# Fitting a nanobody to a PqqD family protein

A phenylalanine flanked by valines lies on a strand of our target, a bacterial PqqD family protein, facing the nanobody's CDR3 loop.

Target: MEFKKNVQVRKEKFGTVIFETLKEKVFVTNETGAEIIERLKEKKTPDVIVNELASLYGASKEAIANDVNCFIENMIDQEVLAR

Starting binder: QVQLQESGGGLVQAGGSLRLSCAASERTISDIDMGWFRQGPGKEREFAAAINRRNGKTYYADSVKGRFTISRDNDKNTVYLQMNSLKPDDTAVYYCAADDKDRRKSNGGVIVLNYWGQGTQVTVSS

That phenylalanine is target F27. Numbering is sequential along each chain, rather than by an antibody scheme, and all mutations are in the binder. Every structure and effect on binding is computed from a model of the interface, not measured.

## G109->I

CDR3's G109 grazes target V28. What does a side chain add?

Prediction: Computed binding holds level, so the starting design stays. I109 pairs backbones with target N30 and contacts D67 and F71, but binder D62 loses a hydrogen bond, perhaps offsetting this.

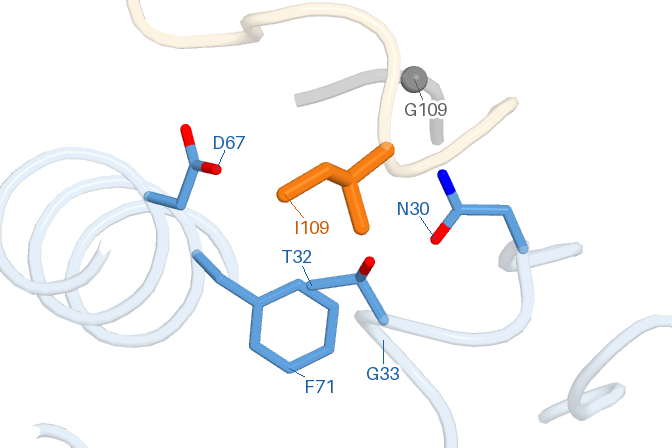
G109->I near target N30, D67 and F71, with old side chains gray, new ones orange and target residues blue. Dashes in these pictures mark polar contacts in a single prediction; the description keeps to bonds found in a majority of the models.

## R103->Y/I111->G/V112->T/N114->F

R103 brushes target Q78, I111 bonds and packs with V28, V112 meets F27, and N114 meets K25. What if all change?

Prediction: The mutant is far less likely to bind, by the model. No reliable pose emerges; losing hydrophobic bulk along the strand may contribute.

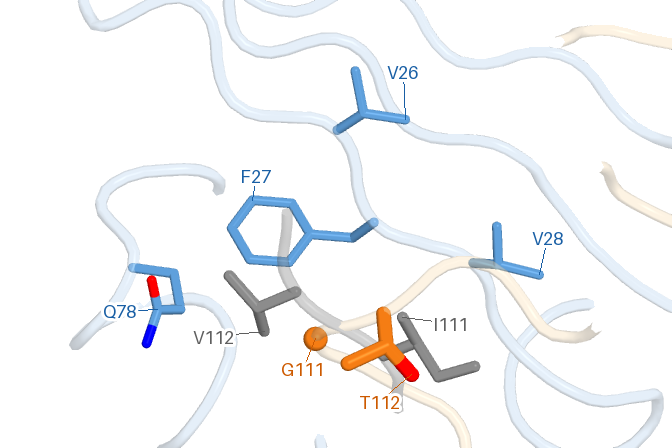
I111->G/V112->T with target V26, F27 and V28.

## D31->E/G108->S/G109->I

D31 has no lasting contact, while G108 and G109 skim target N30 and V28. How does this combination fare?

Prediction: Computed binding goes up, making this the best design so far. S108 and I109 both hydrogen-bond to target N30, and binder K105 reaches N74 and Q78. Since I109 alone was neutral, the gain presumably needs another of these mutations.

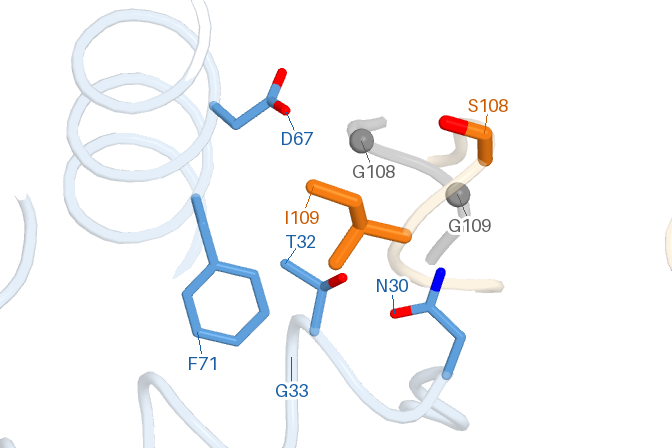
G109->I/G108->S near target N30, D67 and F71.

## R104->K/S108->G/I109->P/L113->E

R104 grazes target N74, S108 and I109 bond to N30, and L113 pairs with V26. What follows from replacing them?

Prediction: The set is predicted to be severely damaging. P109 sits against target F27 and M75, and both N30 bonds vanish. Proline, lacking a backbone NH, may disturb the pairing.

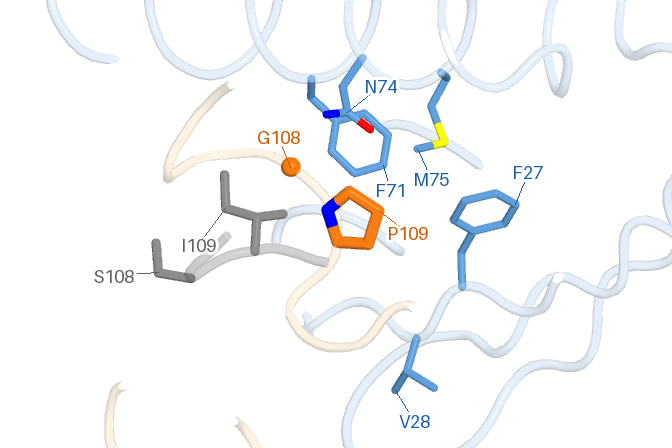
I109->P/S108->G near target F27, F71 and M75, with the old binder overlaid on the new pose.

## R104->K

R104 only brushes target N74. Are the two positive side chains interchangeable?

Prediction: Lysine alone is inferior by the score. It finds no lasting partner, and neighboring K105 lets go of target N74 and Q78, suggesting an indirect effect on the loop.

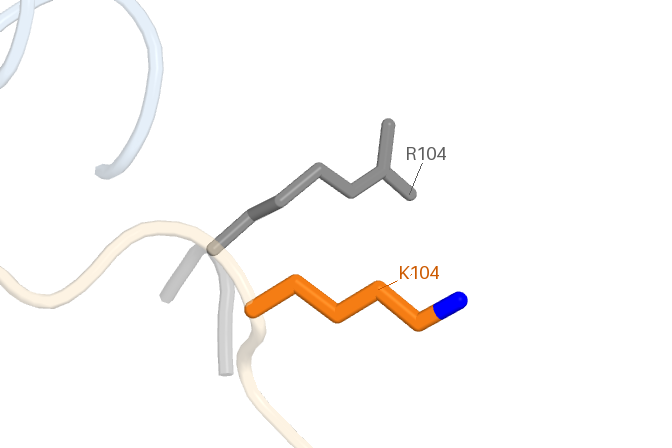
R104->K, with the old binder overlaid on the new pose and no target residue nearby.

## R54->Y

R54, in CDR2, has no stable target contact. What would an aromatic ring do?

Prediction: It is predicted to be tolerated, though not kept. Y54 also stays clear of the target, which probably explains the indifference.

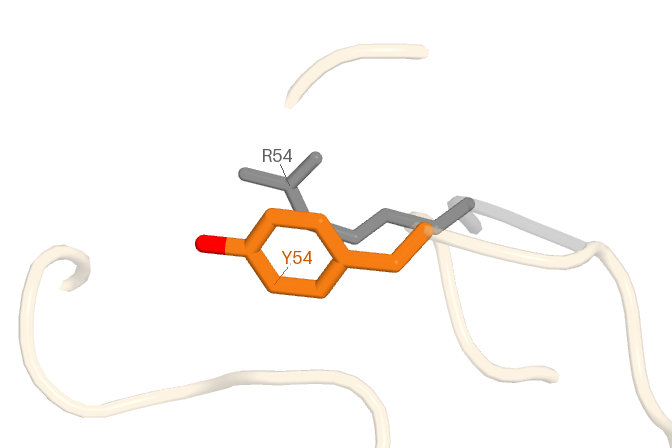
R54->Y, with no target residue nearby.

## Y59->F/R104->T/V110->F

Y59 rests on target F14 and V28, R104 skims N74, and V110 nestles against F27, T29 and F71. How do these substitutions affect the fit?

Prediction: Computed binding drops steeply. F59 adds target N30 and F110 adds N74, while T104 has no steady partner. The contacts leave the drop unexplained.

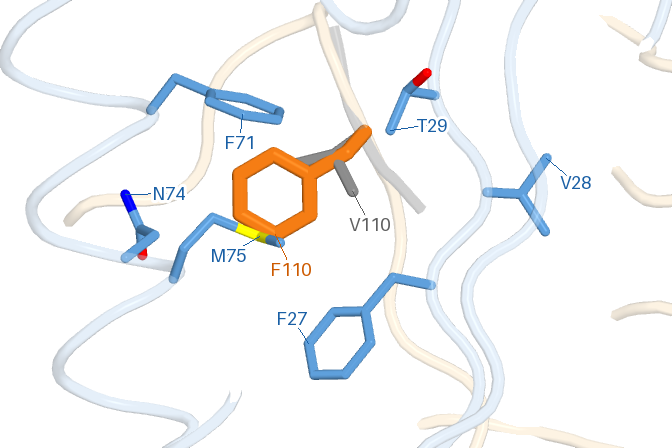
V110->F among target F27, T29, F71 and N74.

## V110->I

V110 lies against target F27, T29 and F71. What does an extra carbon do?

Prediction: It is expected to reduce affinity sharply. I110 trades target F71 for M75, and binder K105 and S108 lose their hydrogen bonds. The space seems sized for valine.

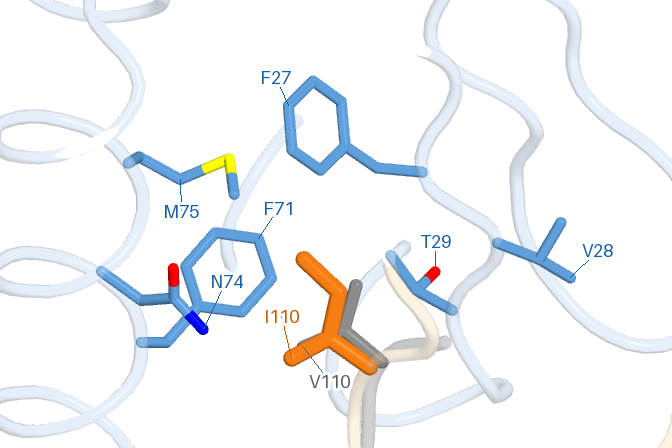
V110->I among target F27, T29, F71 and M75.

## Y59->W/K105->N/I109->T

Y59 covers target F14 and V28, K105 meets N74 and Q78, and I109 touches N30, D67 and F71. What about a larger ring and smaller polar groups?

Prediction: This mutant is far inferior by the score. W59 leaves target V28, N105 moves to C70, and T109 leaves F71. Reduced hydrophobic packing may contribute.

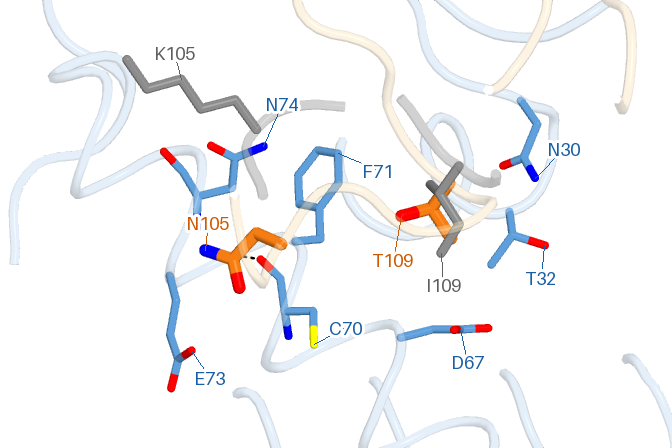
I109->T/K105->N near target N30, C70 and N74.

## Y59->D/S108->H/I111->T/L113->M

Y59 and I111 share target V28, S108 bonds to N30, and L113 pairs with V26. How does a more polar surface fare?

Prediction: Binding is less likely, by the model. H108 gains a hydrogen bond to target D67, but neither D59 nor T111 packs against V28, a plausible cost.

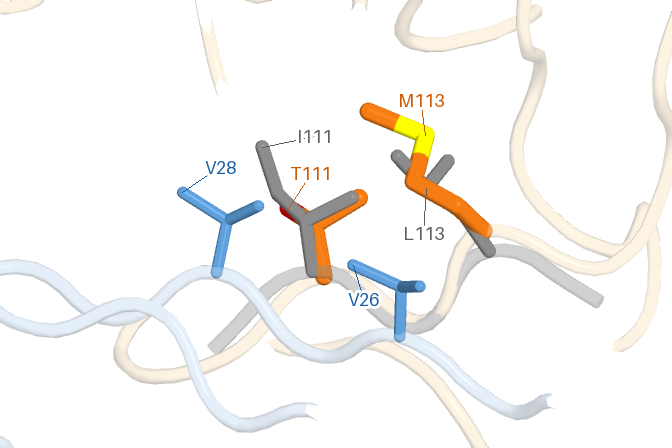
I111->T/L113->M beside target V26 and V28.

## Y59->F

Y59 leans on target F14 and V28. Does its hydroxyl matter?

Prediction: Removing it is predicted to be very damaging. F59 keeps both contacts, although binder K105 loses its hold. Tyrosine appears preferred, for reasons the contacts do not reveal.

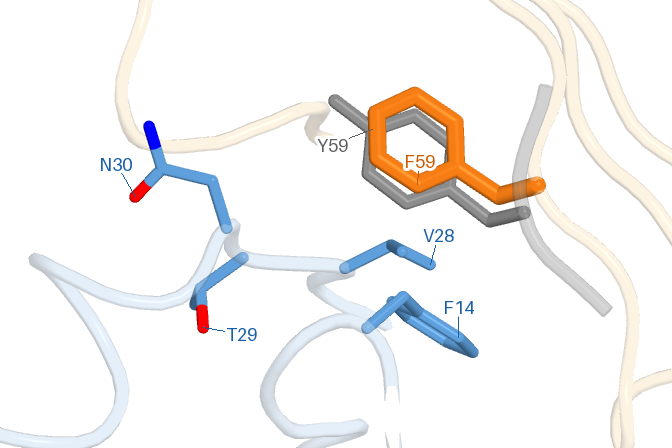
Y59->F beside target F14 and V28.

## R104->K/I109->G/V112->G/L113->F

R104 grazes target N74, I109 meets N30, D67 and F71, V112 touches F27, and L113 pairs with V26. What does redistributing bulk do?

Prediction: Computed binding goes down. K104 forms a salt bridge with target E73 and F113 packs against V26, but the glycines make only glancing contact. Lost packing may outweigh the gains.

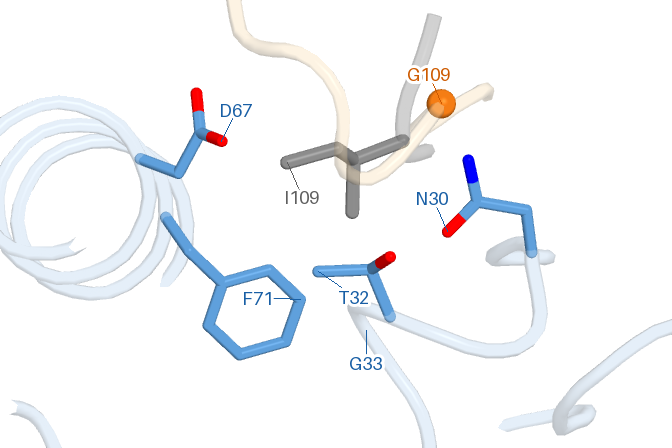
I109->G near target N30, D67 and F71.

## R103->L/I111->V/V112->T

R103 now lacks a steady partner, while I111 and V112 lie against target V28 and F27. How do these replacements compare?

Prediction: They are expected to reduce affinity greatly. L103 stays unengaged, and V111 keeps its backbone bond but loses its packing. T112 still touches target F27, where a hydroxyl may be unwelcome.

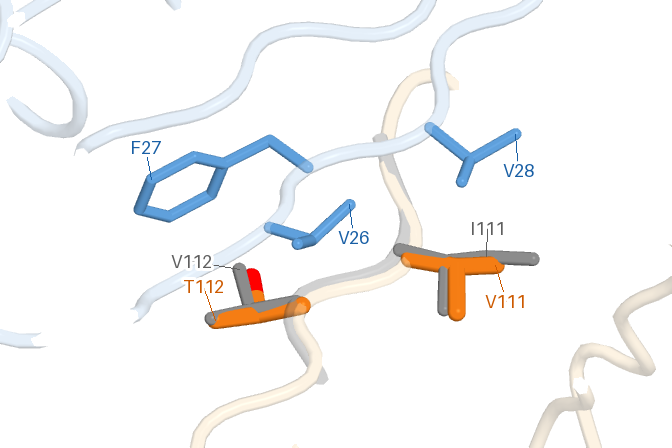
I111->V/V112->T along target V26, F27 and V28.

## G56->D/R104->K/I109->N

G56 has no lasting contact, R104 brushes target N74, and I109 meets N30, D67 and F71. What does added polarity bring?

Prediction: Computed binding is essentially unchanged, and the mutant is set aside. D56 and K104 stay unengaged. N109 keeps the backbone pairing and adds a hydrogen bond to target N30, possibly compensating for lost packing.

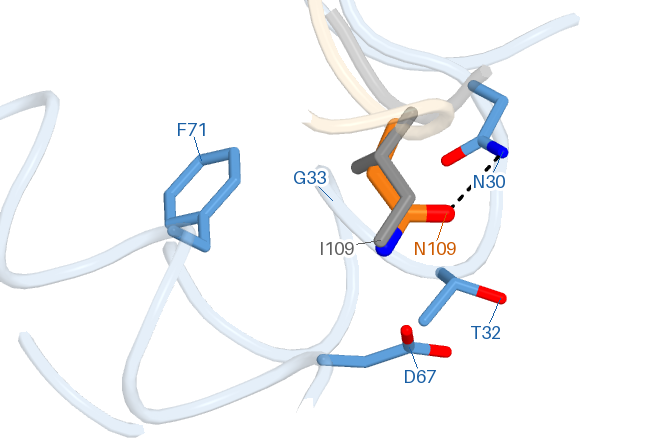
I109->N near target N30 and T32.

## I111->S

I111 meets target V28 through both backbone and side chain. What happens with serine?

Prediction: The model finds binding much less likely. The backbone bond survives but the packing does not, suggesting that V28 needs a hydrophobic partner here.

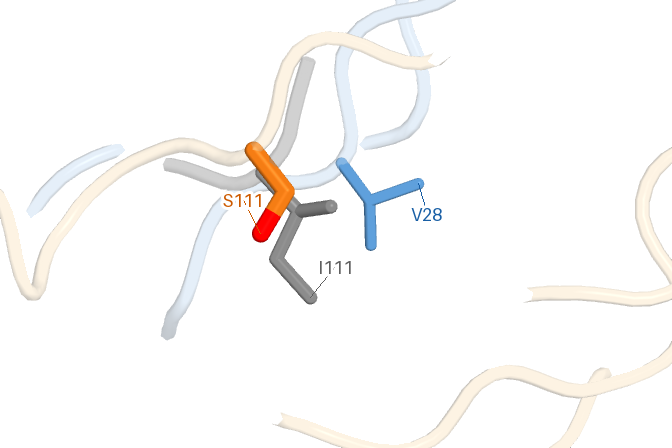
I111->S beside target V28.

## N114->S

N114 now only skims target E24 and K25. How does a shorter polar residue sit?

Prediction: Serine is predicted to be advantageous and joins the best design so far. S114 settles against target K25, perhaps because its smaller size permits a closer fit.

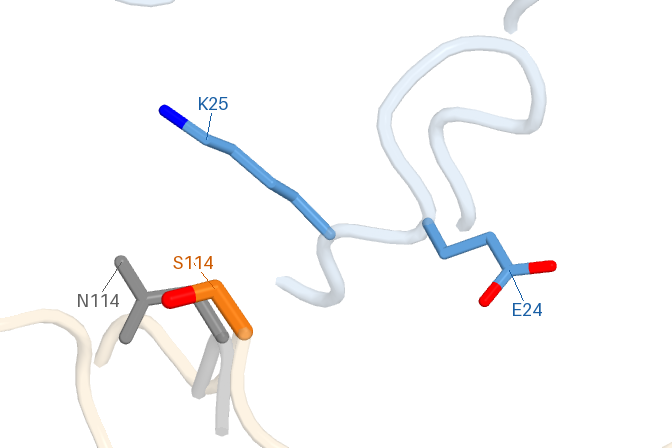
N114->S near target E24 and K25.

## I111->V

I111 bonds and packs with target V28. What if it loses one carbon?

Prediction: The score is about the same, so isoleucine stays. V111 preserves both interactions, although binder F47 and Y59 slip off V28. Valine appears hydrophobic enough.

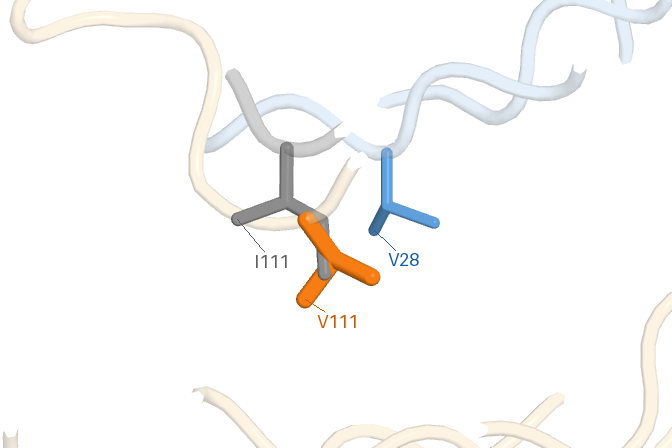
I111->V beside target V28.

## I32->L/R104->K/N107->P/I111->V

Of these, only I111 has a steady target partner, V28. What do they do together?

Prediction: They are expected to enhance affinity, and all are kept. The pose shifts, and binder framework residues R45 and E46 form salt bridges with target E24 and R10, while E44 loses its bridge to R10. L32 stays unengaged, K104 and P107 graze the target, and V111 holds V28. Proline may stiffen the loop, but no single mutation can be credited.

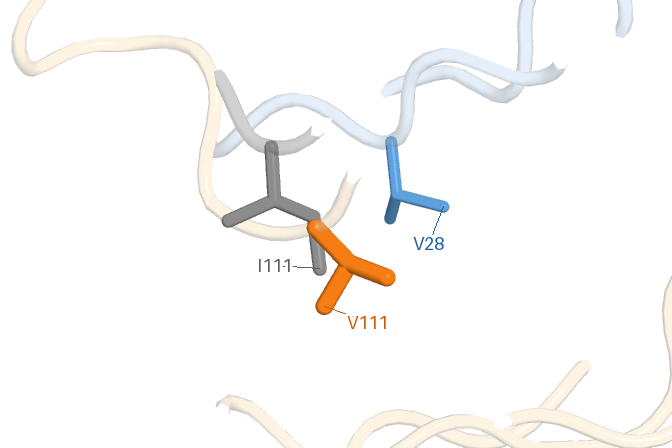
I111->V beside target V28, in the combined mutant.

## What this target wants

The best design overall carries D31->E/I32->L/R104->K/N107->P/G108->S/G109->I/I111->V/N114->S and is far superior to the start by the score.

Final binder: QVQLQESGGGLVQAGGSLRLSCAASERTISELDMGWFRQGPGKEREFAAAINRRNGKTYYADSVKGRFTISRDNDKNTVYLQMNSLKPDDTAVYYCAADDKDRKKSPSIVVVLSYWGQGTQVTVSS

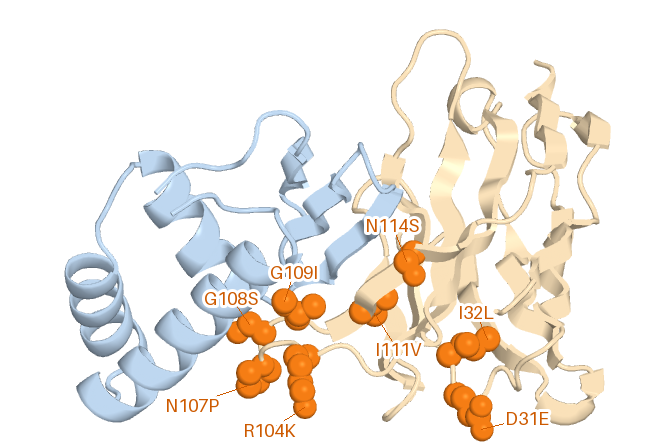
The final complex, with the target pale blue, the binder pale orange and mutated side chains as orange spheres.

The predictions favor a CDR3 that pairs its backbone with the target strand: binder S108 with N30, V110 and V111 with V28, and L113 with V26. They favor compact hydrophobic side chains along it, with valine at 110, valine or isoleucine at 111, and probably valine at 112 against target F27. Binder I109 ends up against target F27, F71 and M75, though asparagine was tolerated there in an earlier combination.

Around this core, the model prefers serine at binder 114 and tyrosine at 59, over target F14. Framework F37, F47 and W116 cover hydrophobic target residues, while R45 and E46 supply complementary charges.

The predictions argue against enlarging binder V110, making 111 small and polar, or removing Y59's hydroxyl. Lysine at 104 is disfavored alone yet present in the best design, so judge each mutation in context.